Tuning an antibody Fv against a cyclic nucleotide-binding domain

Greasy side chains and carboxylates lie close together at this site, on a cyclic nucleotide-binding domain-containing protein from Chloroflexota. A binder has to cover the former without stripping water from the latter and leaving them unpaired. All structures and changes in binding described here are computed, not measured.

Target: MLITVELVMLLKTVSIFAETPEDLLAEVAGLLEEEDVAAGTPIIRKGEHGDCMYIIASGEVRVHDGEHTITYLGERDVVGEMALLDAEPRNADVTASQDSVLLKLNQEAFYELLSRHPEVTRGILKVLARRLRAMTQHAD

Starting antibody: VH: QVQLQQPGTDLVKPGASVKLSCKASGYLFSFHFMHWVKQRPGQGLEWIGNIRPLDDKTNQNEKFKNKATLTVDKSSSTAYMHLSSLTSEDSAVYYCAIKYSRNSYWGQGTTLTVSS VL: DIVMTQSQKFMSTSVGDRVSVTCKASQNIGNNLAWYQQKPGQSPKALIYSASNRLSGVPDRFTGSGSGTDFTLTISDVQSEDLTEYFCEQGNWNSVTFGGGTKLEIK

Predicted structure:
Amino acid sequence: MLITVELVMLLKTVSIFAETPEDLLAEVAGLLEEEDVAAGTPIIRKGEHGDCMYIIASGEVRVHDGEHTITYLGERDVVGEMALLDAEPRNADVTASQDSVLLKLNQEAFYELLSRHPEVTRGILKVLARRLRAMTQHAD
Amino acid sequence: QVQLQQPGTDLVKPGASVKLSCKASGYLFSFHFMHWVKQRPGQGLEWIGNIRPLDDKTNQNEKFKNKATLTVDKSSSTAYMHLSSLTSEDSAVYYCAIKYSRNSYWGQGTTLTVSS
Amino acid sequence: DIVMTQSQKFMSTSVGDRVSVTCKASQNIGNNLAWYQQKPGQSPKALIYSASNRLSGVPDRFTGSGSGTDFTLTISDVQSEDLTEYFCEQGNWNSVTFGGGTKLEIK
């Protein structure tokens, strides 16, 4: 756990965790799987069912549809945050554009944590409710 | 903000060893390779190698394999480079640097003088 | 090992001119190339990443181009503060190499 503080700091950048108690973010950090990915490595393929989220700890990924680049994501950016809550087909390809360290959070392991800590679930619901209110204001 | 702090100068005798330091702040130290670069007066930049504090993974220029040893102290967010068997050819400015997102951040460099 | 060659060590130019600094890789590196500026007594400063993308705060007069093995940094409307040294760099986390540098001098 030498790097737990840094992992918690990264998890705080994930918007669904904005209302999650810090000591419980340390438990979420224990579920993160570190992956070294070489530049050019496919990470996510469009059309596959997504059941995990990635945090980019270092490096860069390209979000694309075939050859068309949609955007680039770098350090502290998150891919697939909603896949933790509801599995859905991936709507874009994601490929490492530089050698990268990714932190993977699997939905199944995360739901096991939520079953033990309903406070995390309540924090996520609070964030989602806030997002819904913000969307209603813009629609008006 | 990202900052890499290096001592400005160091003076050593030929044949000795020296340990150069680079104290980092303003970013997640464990996840970024710390690079070391040599620049002799009036000459270009030579990459020495790097180290990732997360797991001490290192990559090193073959030219420096027997000259430089890279280490980190995660508790103080400090990277070190140990240079051995010093000669006048080791007199140079030594930089630490990281690549952070799309940019690079450099220390101000340590000027090492090996007395002739 | 990838060798980065900047064939001209010195280039003469004048304020207001357009100048091009070249860099050649010994093998195809795609667009994995950065350009740096270094003023005397200072550490290098990044200007361009991925061959052609200008970093924030870098003046529009700096333009990177090229891919594969041949790369160019072009400075349009040269200013007096641009009369300094430029390096290209390629590398991933496993290996990094620099060009030998090109110093821009007043004509």

H: and L: mark the antibody's heavy and light chains, and unprefixed residues belong to the target. Numbering is sequential along each chain. Each candidate is built on and compared with the baseline, the best design so far.

The first candidate changes H:Phe31 to Ser, H:Lys99 to Arg and L:Trp93 to Val. H:Phe31, in CDR-H1, lies against Ile3, Leu7, Leu10, Ala57 and Leu103, with a backbone hydrogen bond to Ser58. L:Trp93, in CDR-L3, rests on Asp99 and makes a backbone hydrogen bond there, while H:Lys99, in CDR-H3, has no lasting contact. Incorporating these substitutions is predicted to reduce affinity. The antibody docks differently: H:Ser31 grazes Ser58 and its neighbors, L:Val93 brushes Glu6, and H:Arg99 bonds backbone to backbone with Met1. Losing both aromatic side chains probably removes packing that holds the original pose.

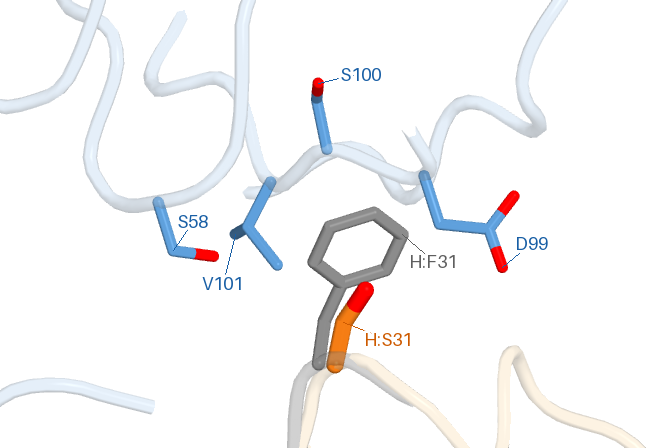
H:Phe31 to Ser near Ser58, Asp99, Ser100 and Val101, with the old binder laid onto the new pose (old side chain gray, new orange, target blue). Dashes in these pictures mark polar contacts in a single prediction; the text follows the consensus of the predictions, so the two can differ.

The next changes H:Leu54 to Gly, L:Asn92 to Arg and L:Trp93 to Leu. H:Leu54, in CDR-H2, touches Ile3 and Glu34, and both light-chain residues touch Asp99. In this mutant, predicted binding is greatly diminished. No reliable pose emerges, so explanations are conjecture. Arginine could pair with Asp99, but perhaps cannot repay the surface lost at the other positions.

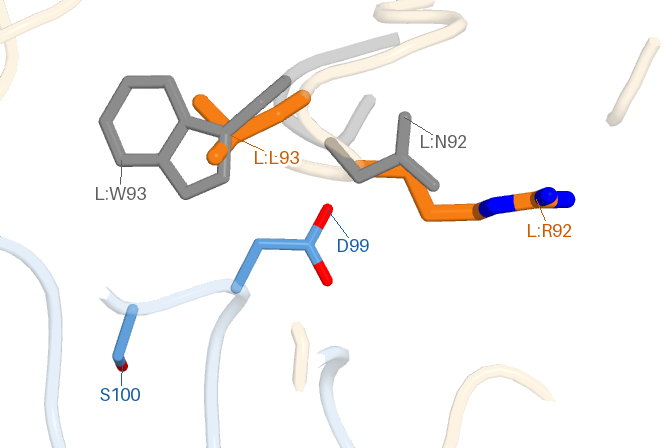
L:Trp93 to Leu and L:Asn92 to Arg, with Asp99 and Ser100.

Another combines H:Leu54 to Ile, H:Lys99 to Leu and H:Arg102 to Phe. Besides the leucine over Ile3 and Glu34 and the unengaged lysine, this replaces a CDR-H3 arginine that forms a salt bridge with Glu60 and leans on Tyr72. According to the model, the set likely weakens binding severely. Its placement is uncertain, but phenylalanine has no charge to offer Glu60.

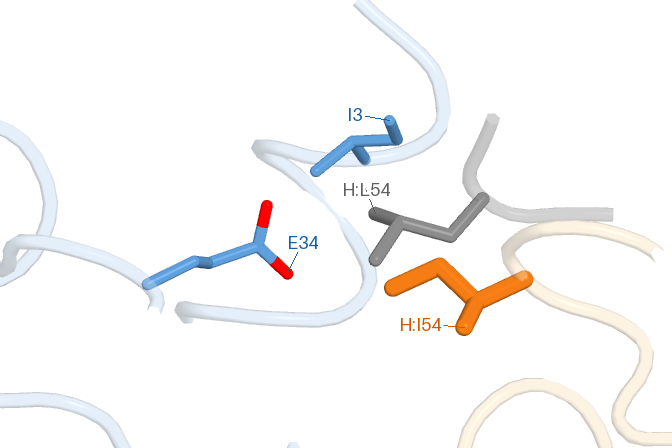
H:Leu54 to Ile, with Ile3 and Glu34.

Within CDR-H1, a candidate changes H:Phe29 to Asp, H:Ser30 to Glu and H:Phe31 to Tyr. The first two hydrogen-bond to Glu6, and the third covers the hydrophobic patch. This binder is a far weaker predicted hit than the baseline. It finds no convincing pose. Carboxylates beside Glu6 may repel it, and tyrosine brings a hydroxyl to a nonpolar surface.

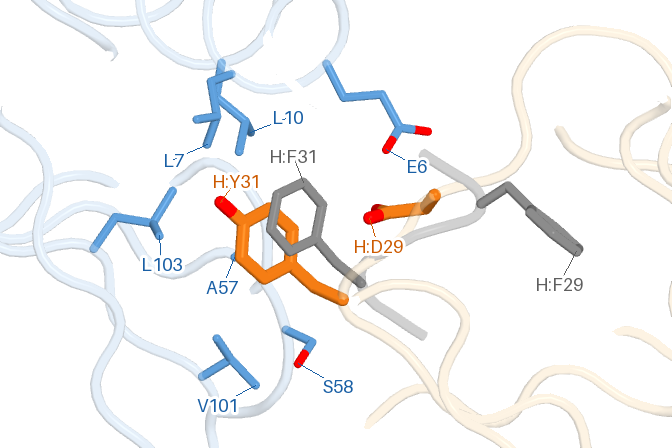
H:Phe31 to Tyr and H:Phe29 to Asp, laid onto the baseline pose near Glu6, Leu7, Leu10, Ala57 and Leu103.

Next come H:Arg52 to Lys, H:Lys99 to Arg and H:Arg102 to Phe. H:Arg52, in CDR-H2, pairs with Asp36 and H:Arg102 with Glu60, while H:Lys99 has no steady partner. Predicted binding after these substitutions is reduced, and the pose is unresolved. Lysine keeps the charge but lacks arginine's forked hydrogen-bonding group, so one salt bridge may loosen as the other disappears.

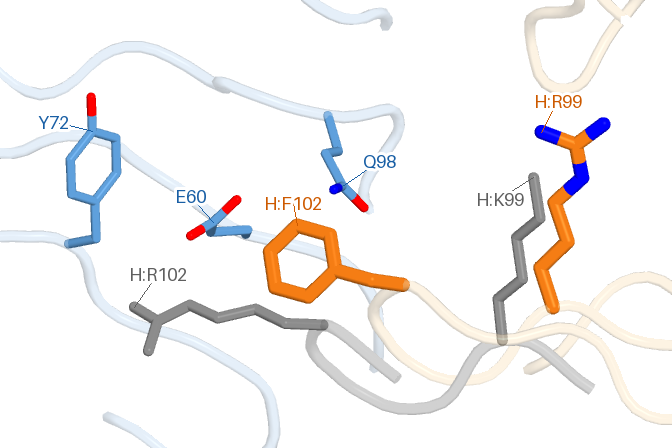
H:Arg102 to Phe and H:Lys99 to Arg, with Glu60, Tyr72 and Gln98.

H:Ser30 to Thr and H:Phe31 to His alter the hydrogen-bond partner of Glu6 and the ring on the hydrophobic patch. The computed verdict is much poorer binding, without a dependable structure. Threonine retains a hydroxyl, so the smaller, more polar histidine ring is the likelier cause, though the two are not separated.

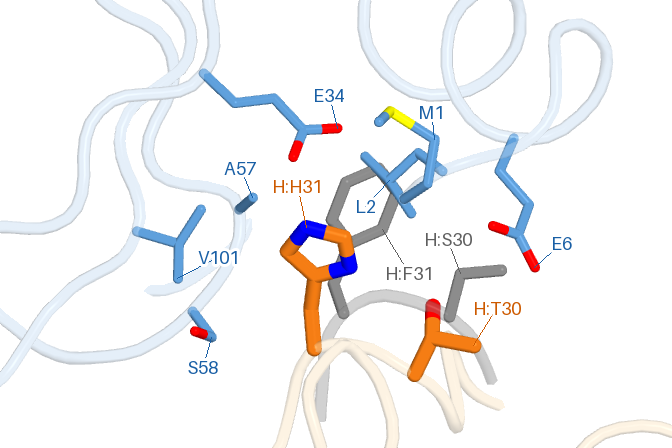
H:Phe31 to His and H:Ser30 to Thr, with Glu6, Ala57, Ser58 and Val101.

H:Leu54 to Phe and H:Arg102 to Asn replace the contact with Ile3 and Glu34 and the bridge to Glu60. Incorporating them is expected to cut affinity sharply. The model cannot place this antibody with confidence. Asparagine is short and neutral, probably a poor substitute opposite Glu60, and the phenyl ring may fit awkwardly.

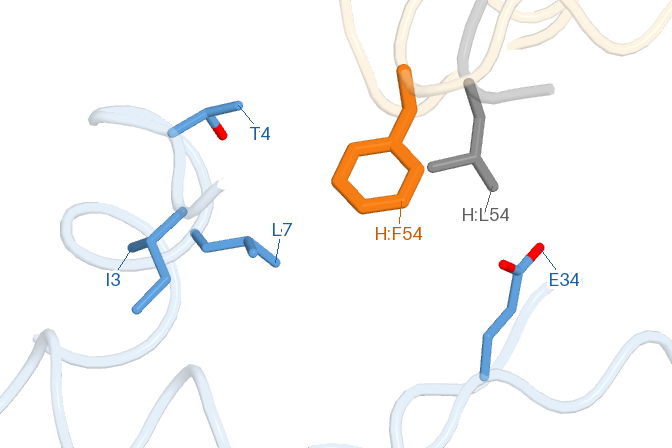
H:Leu54 to Phe, with Ile3, Thr4, Leu7 and Glu34.

The following candidate changes H:Ser30 to Asn and H:Leu54 to Arg, where serine bonds to Glu6 and leucine meets Ile3 and Glu34. The mutant shows enhanced predicted binding and becomes the baseline, so both substitutions carry forward. H:Asn30 keeps the Glu6 bonds, packs against Ile3 and Glu6, and hydrogen-bonds to the Met1 backbone. H:Arg54 retains leucine's packing and adds salt bridges to Glu34 and Asp36. Its hydrocarbon stem and charged tip seem suited to this boundary between greasy and acidic surface, although the credit cannot be divided. Elsewhere, H:Leu28 reaches Ala57, H:Phe31 reaches Val101, and framework H:Lys74 makes a backbone bond with Met1.

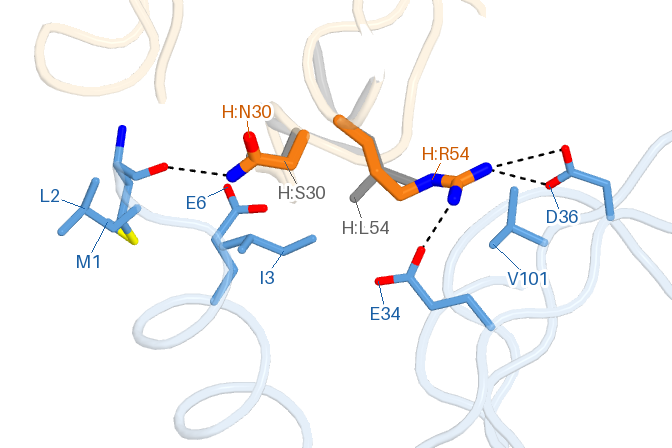
H:Ser30 to Asn and H:Leu54 to Arg, with Met1, Ile3, Glu6, Glu34 and Asp36.

On this baseline come H:Phe31 to Tyr, H:Arg54 to Gln and H:Tyr100 to Gly. These residues respectively cover the patch, pair with Glu34 and Asp36, and lie against Glu75 from CDR-H3. From what the model says, binding likely falls steeply. No pose is trustworthy. Glutamine cannot form the salt bridges, and the added hydroxyl at H:31 is again a suspect.

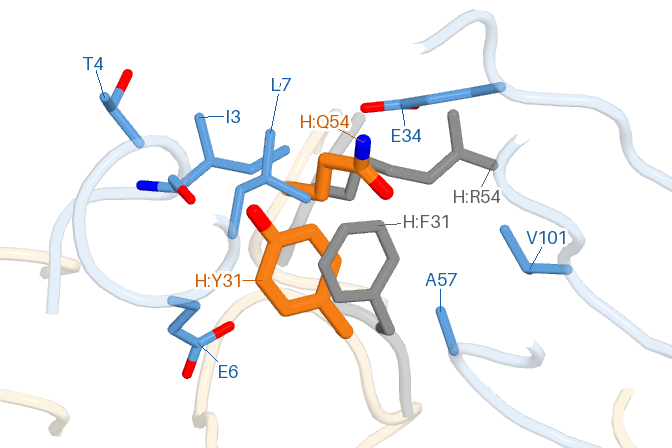
H:Phe31 to Tyr and H:Arg54 to Gln, laid onto the baseline pose near Ile3, Leu7, Glu34, Ala57 and Val101.

H:Phe29 to Leu, H:Phe31 to Met and H:Arg54 to Leu involve a backbone bond to Glu6, the patch and the bridges to Glu34 and Asp36. The resulting binder is predicted to be a much weaker hit than the baseline, with no settled pose. Leucine at H:54 docks in the starting design, so suspicion also falls on losing the rings. Flexible methionine may not reproduce a flat, rigid contact.

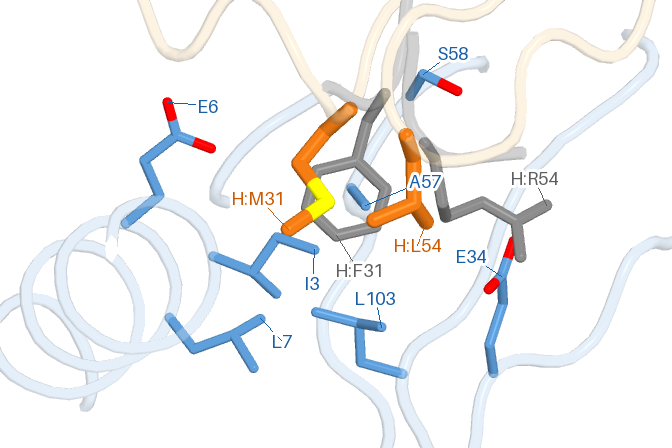
H:Phe31 to Met and H:Arg54 to Leu, with Ile3, Leu7, Glu34, Ala57 and Leu103.

The next candidate changes H:Tyr27 to Val, H:Arg54 to Thr and L:Trp93 to Asp. H:Tyr27, in CDR-H1, only skims Glu6, Glu75 and Arg76. H:Arg54 holds its salt bridges, and L:Trp93 now spreads over Asp36, Asp99, Ser100 and Val101. Binding afterwards is greatly reduced in the prediction, and the docking is unclear. Removing a positive charge and adding a negative one probably both hurt near Asp36.

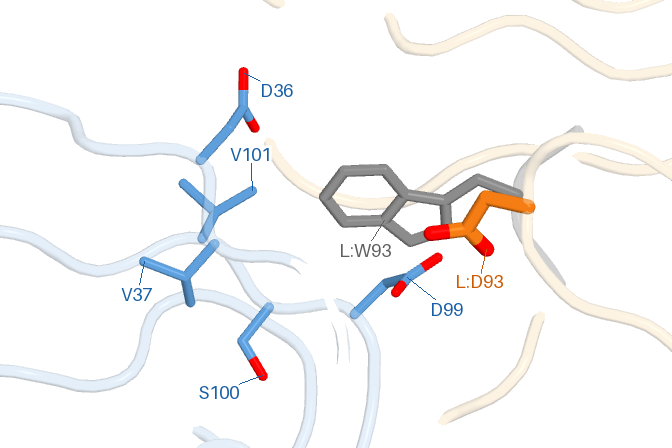
L:Trp93 to Asp, with Asp36, Asp99, Ser100 and Val101.

H:Leu28 to Thr, H:Arg102 to Asp and L:Trp93 to Leu follow. H:Leu28, in CDR-H1, touches Glu6, Leu10, Ala57, Glu75 and Arg76, the arginine meets Glu60 and Tyr72, and the tryptophan covers Asp99 and its neighbors. The modelled verdict is a large loss of binding. No firm pose results, but aspartate would be expected to repel Glu60, and the other replacements offer less packing surface.

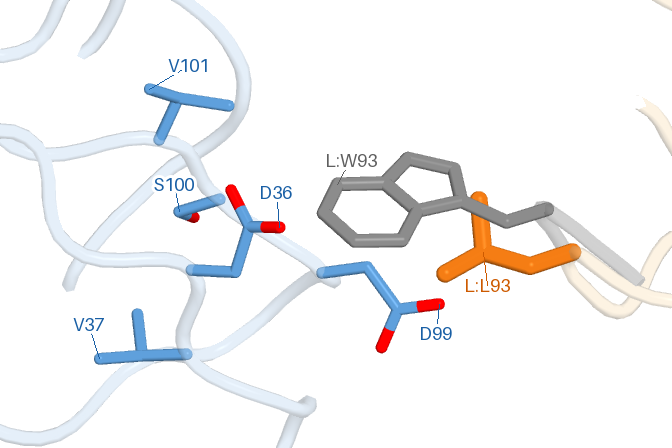
L:Trp93 to Leu, laid onto the baseline pose near Asp36, Asp99, Ser100 and Val101.

Another changes H:Leu28 to Val, H:Arg52 to Pro and H:Arg54 to Tyr, affecting the leucine by Leu10 and Ala57 and both arginines that pair with Asp36. Incorporating these is predicted to lower affinity drastically. The complex is not reliably modelled. Asp36 and Glu34 lose their charged partners, and proline may distort CDR-H2.

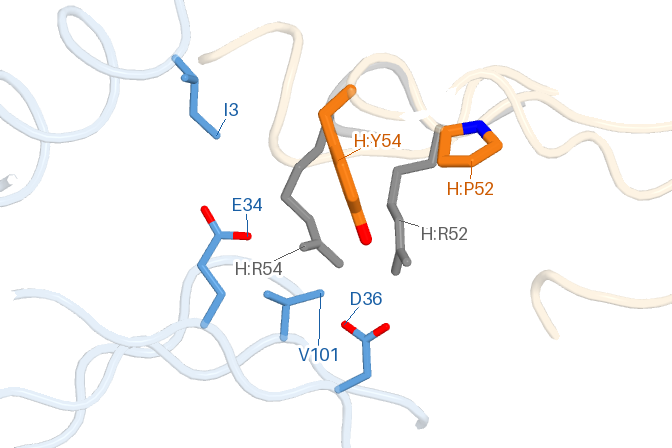
H:Arg54 to Tyr and H:Arg52 to Pro, laid onto the baseline pose near Ile3, Glu34, Asp36 and Val101.

H:Phe31 to Leu and H:Tyr100 to His replace the rings on the hydrophobic patch and on Glu75. This mutant's computed binding is strongly diminished, and its pose is undetermined. Leucine is still nonpolar, which suggests the patch needs phenylalanine's shape too, though the histidine may contribute.

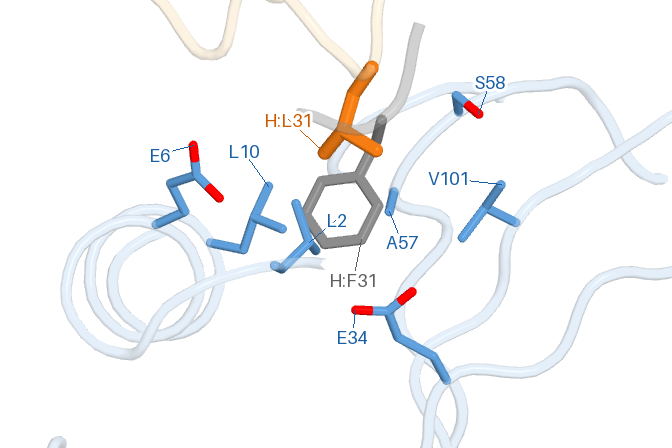
H:Phe31 to Leu, with Glu6, Leu10, Ala57, Ser58 and Val101.

Next are H:His32 to Asn, H:Thr58 to Ile and H:Tyr100 to Asp. H:His32, in CDR-H1, touches Ser58 and hydrogen-bonds to Glu75. H:Tyr100 also touches Glu75, while H:Thr58, in CDR-H2, makes no consistent contact. The model indicates that these likely enhance binding, and all three enter the baseline. H:Asn32 hydrogen-bonds to both Ser58 and Glu75, plausibly because an amide can donate and accept at once. H:Ser101 gains packing and a hydrogen bond with Glu60, while H:Arg102 leaves Tyr72 and L:Trp93 leaves Asp36. Neither H:Ile58 nor H:Asp100 steadily touches the target, so contacts do not explain their role. The H:Tyr100 ring evidently is dispensable here, which shifts suspicion in earlier candidates toward the substitutions accompanying its loss.

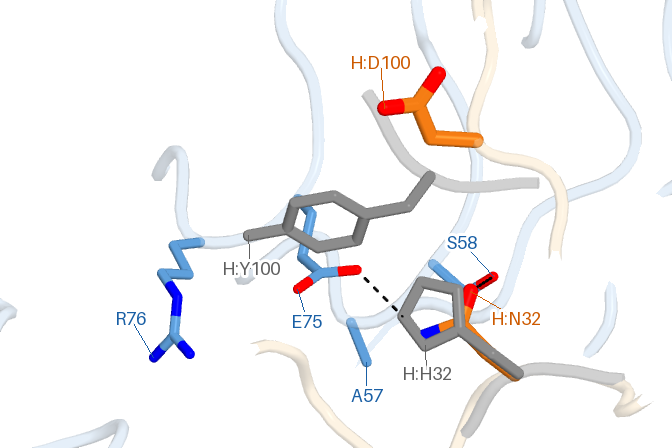
H:His32 to Asn and H:Tyr100 to Asp, with Ala57, Ser58, Glu75 and Arg76.

H:Phe29 to Met and L:Asn92 to Asp change a residue whose backbone bonds to Glu6 and one that just brushes Asp99. This binder is a far weaker predicted hit than the baseline. H:Met29 only grazes Glu6, L:Asp92 has no stable contact, and H:Leu28 loses Glu75 and Arg76. New contacts, from H:Gly26 to Arg76, H:Asn32 to the Ala57 backbone and H:Arg54 to Val101, apparently do not compensate. The phenylalanine may brace CDR-H1, and Asp99 may repel the new aspartate.

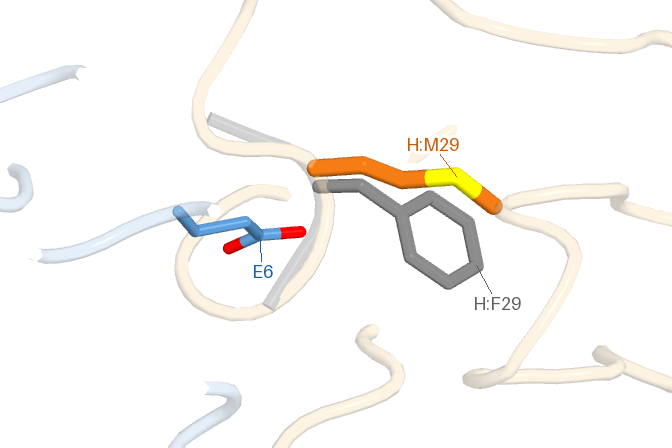
H:Phe29 to Met, with Glu6.

The best design overall carries H:Ser30 to Asn, H:His32 to Asn, H:Leu54 to Arg, H:Thr58 to Ile and H:Tyr100 to Asp. Its predicted binding is far better than the starting antibody's, with moderate confidence in the interface.

Final antibody: VH: QVQLQQPGTDLVKPGASVKLSCKASGYLFNFNFMHWVKQRPGQGLEWIGNIRPRDDKINQNEKFKNKATLTVDKSSSTAYMHLSSLTSEDSAVYYCAIKDSRNSYWGQGTTLTVSS VL: DIVMTQSQKFMSTSVGDRVSVTCKASQNIGNNLAWYQQKPGQSPKALIYSASNRLSGVPDRFTGSGSGTDFTLTISDVQSEDLTEYFCEQGNWNSVTFGGGTKLEIK

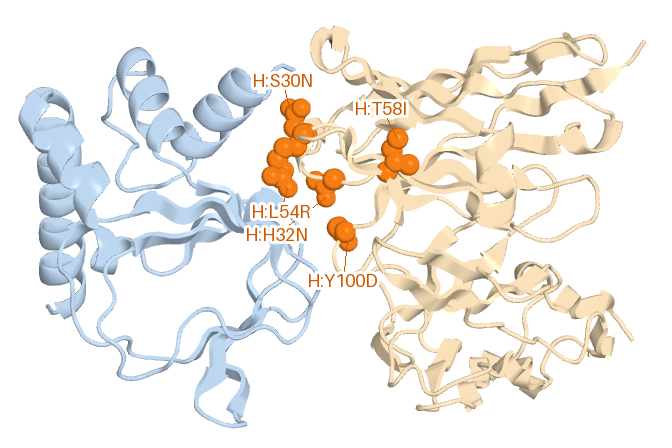
The whole final complex, with the target pale blue, the binder pale orange and side chains that differ from the start as orange spheres.

The predictions favor a hydrophobic anchor surrounded by matched polar groups, though no substitution is tested alone. The anchor is H:Phe31 on Ile3, Leu7, Ala57, Val101 and Leu103, supported by H:Leu28 and H:Phe29. Asparagines at H:30 and H:32 supply hydrogen bonds to Met1, Glu6, Ser58 and Glu75. Arginines at H:52, H:54 and H:102 answer Glu34, Asp36 and Glu60, while the broad ring of L:Trp93 covers Asp99, Ser100 and Val101. The same predictions argue against replacing the anchor or shrinking the tryptophan, removing those arginines, and placing carboxylates opposite Glu6, Asp36, Glu60 or Asp99.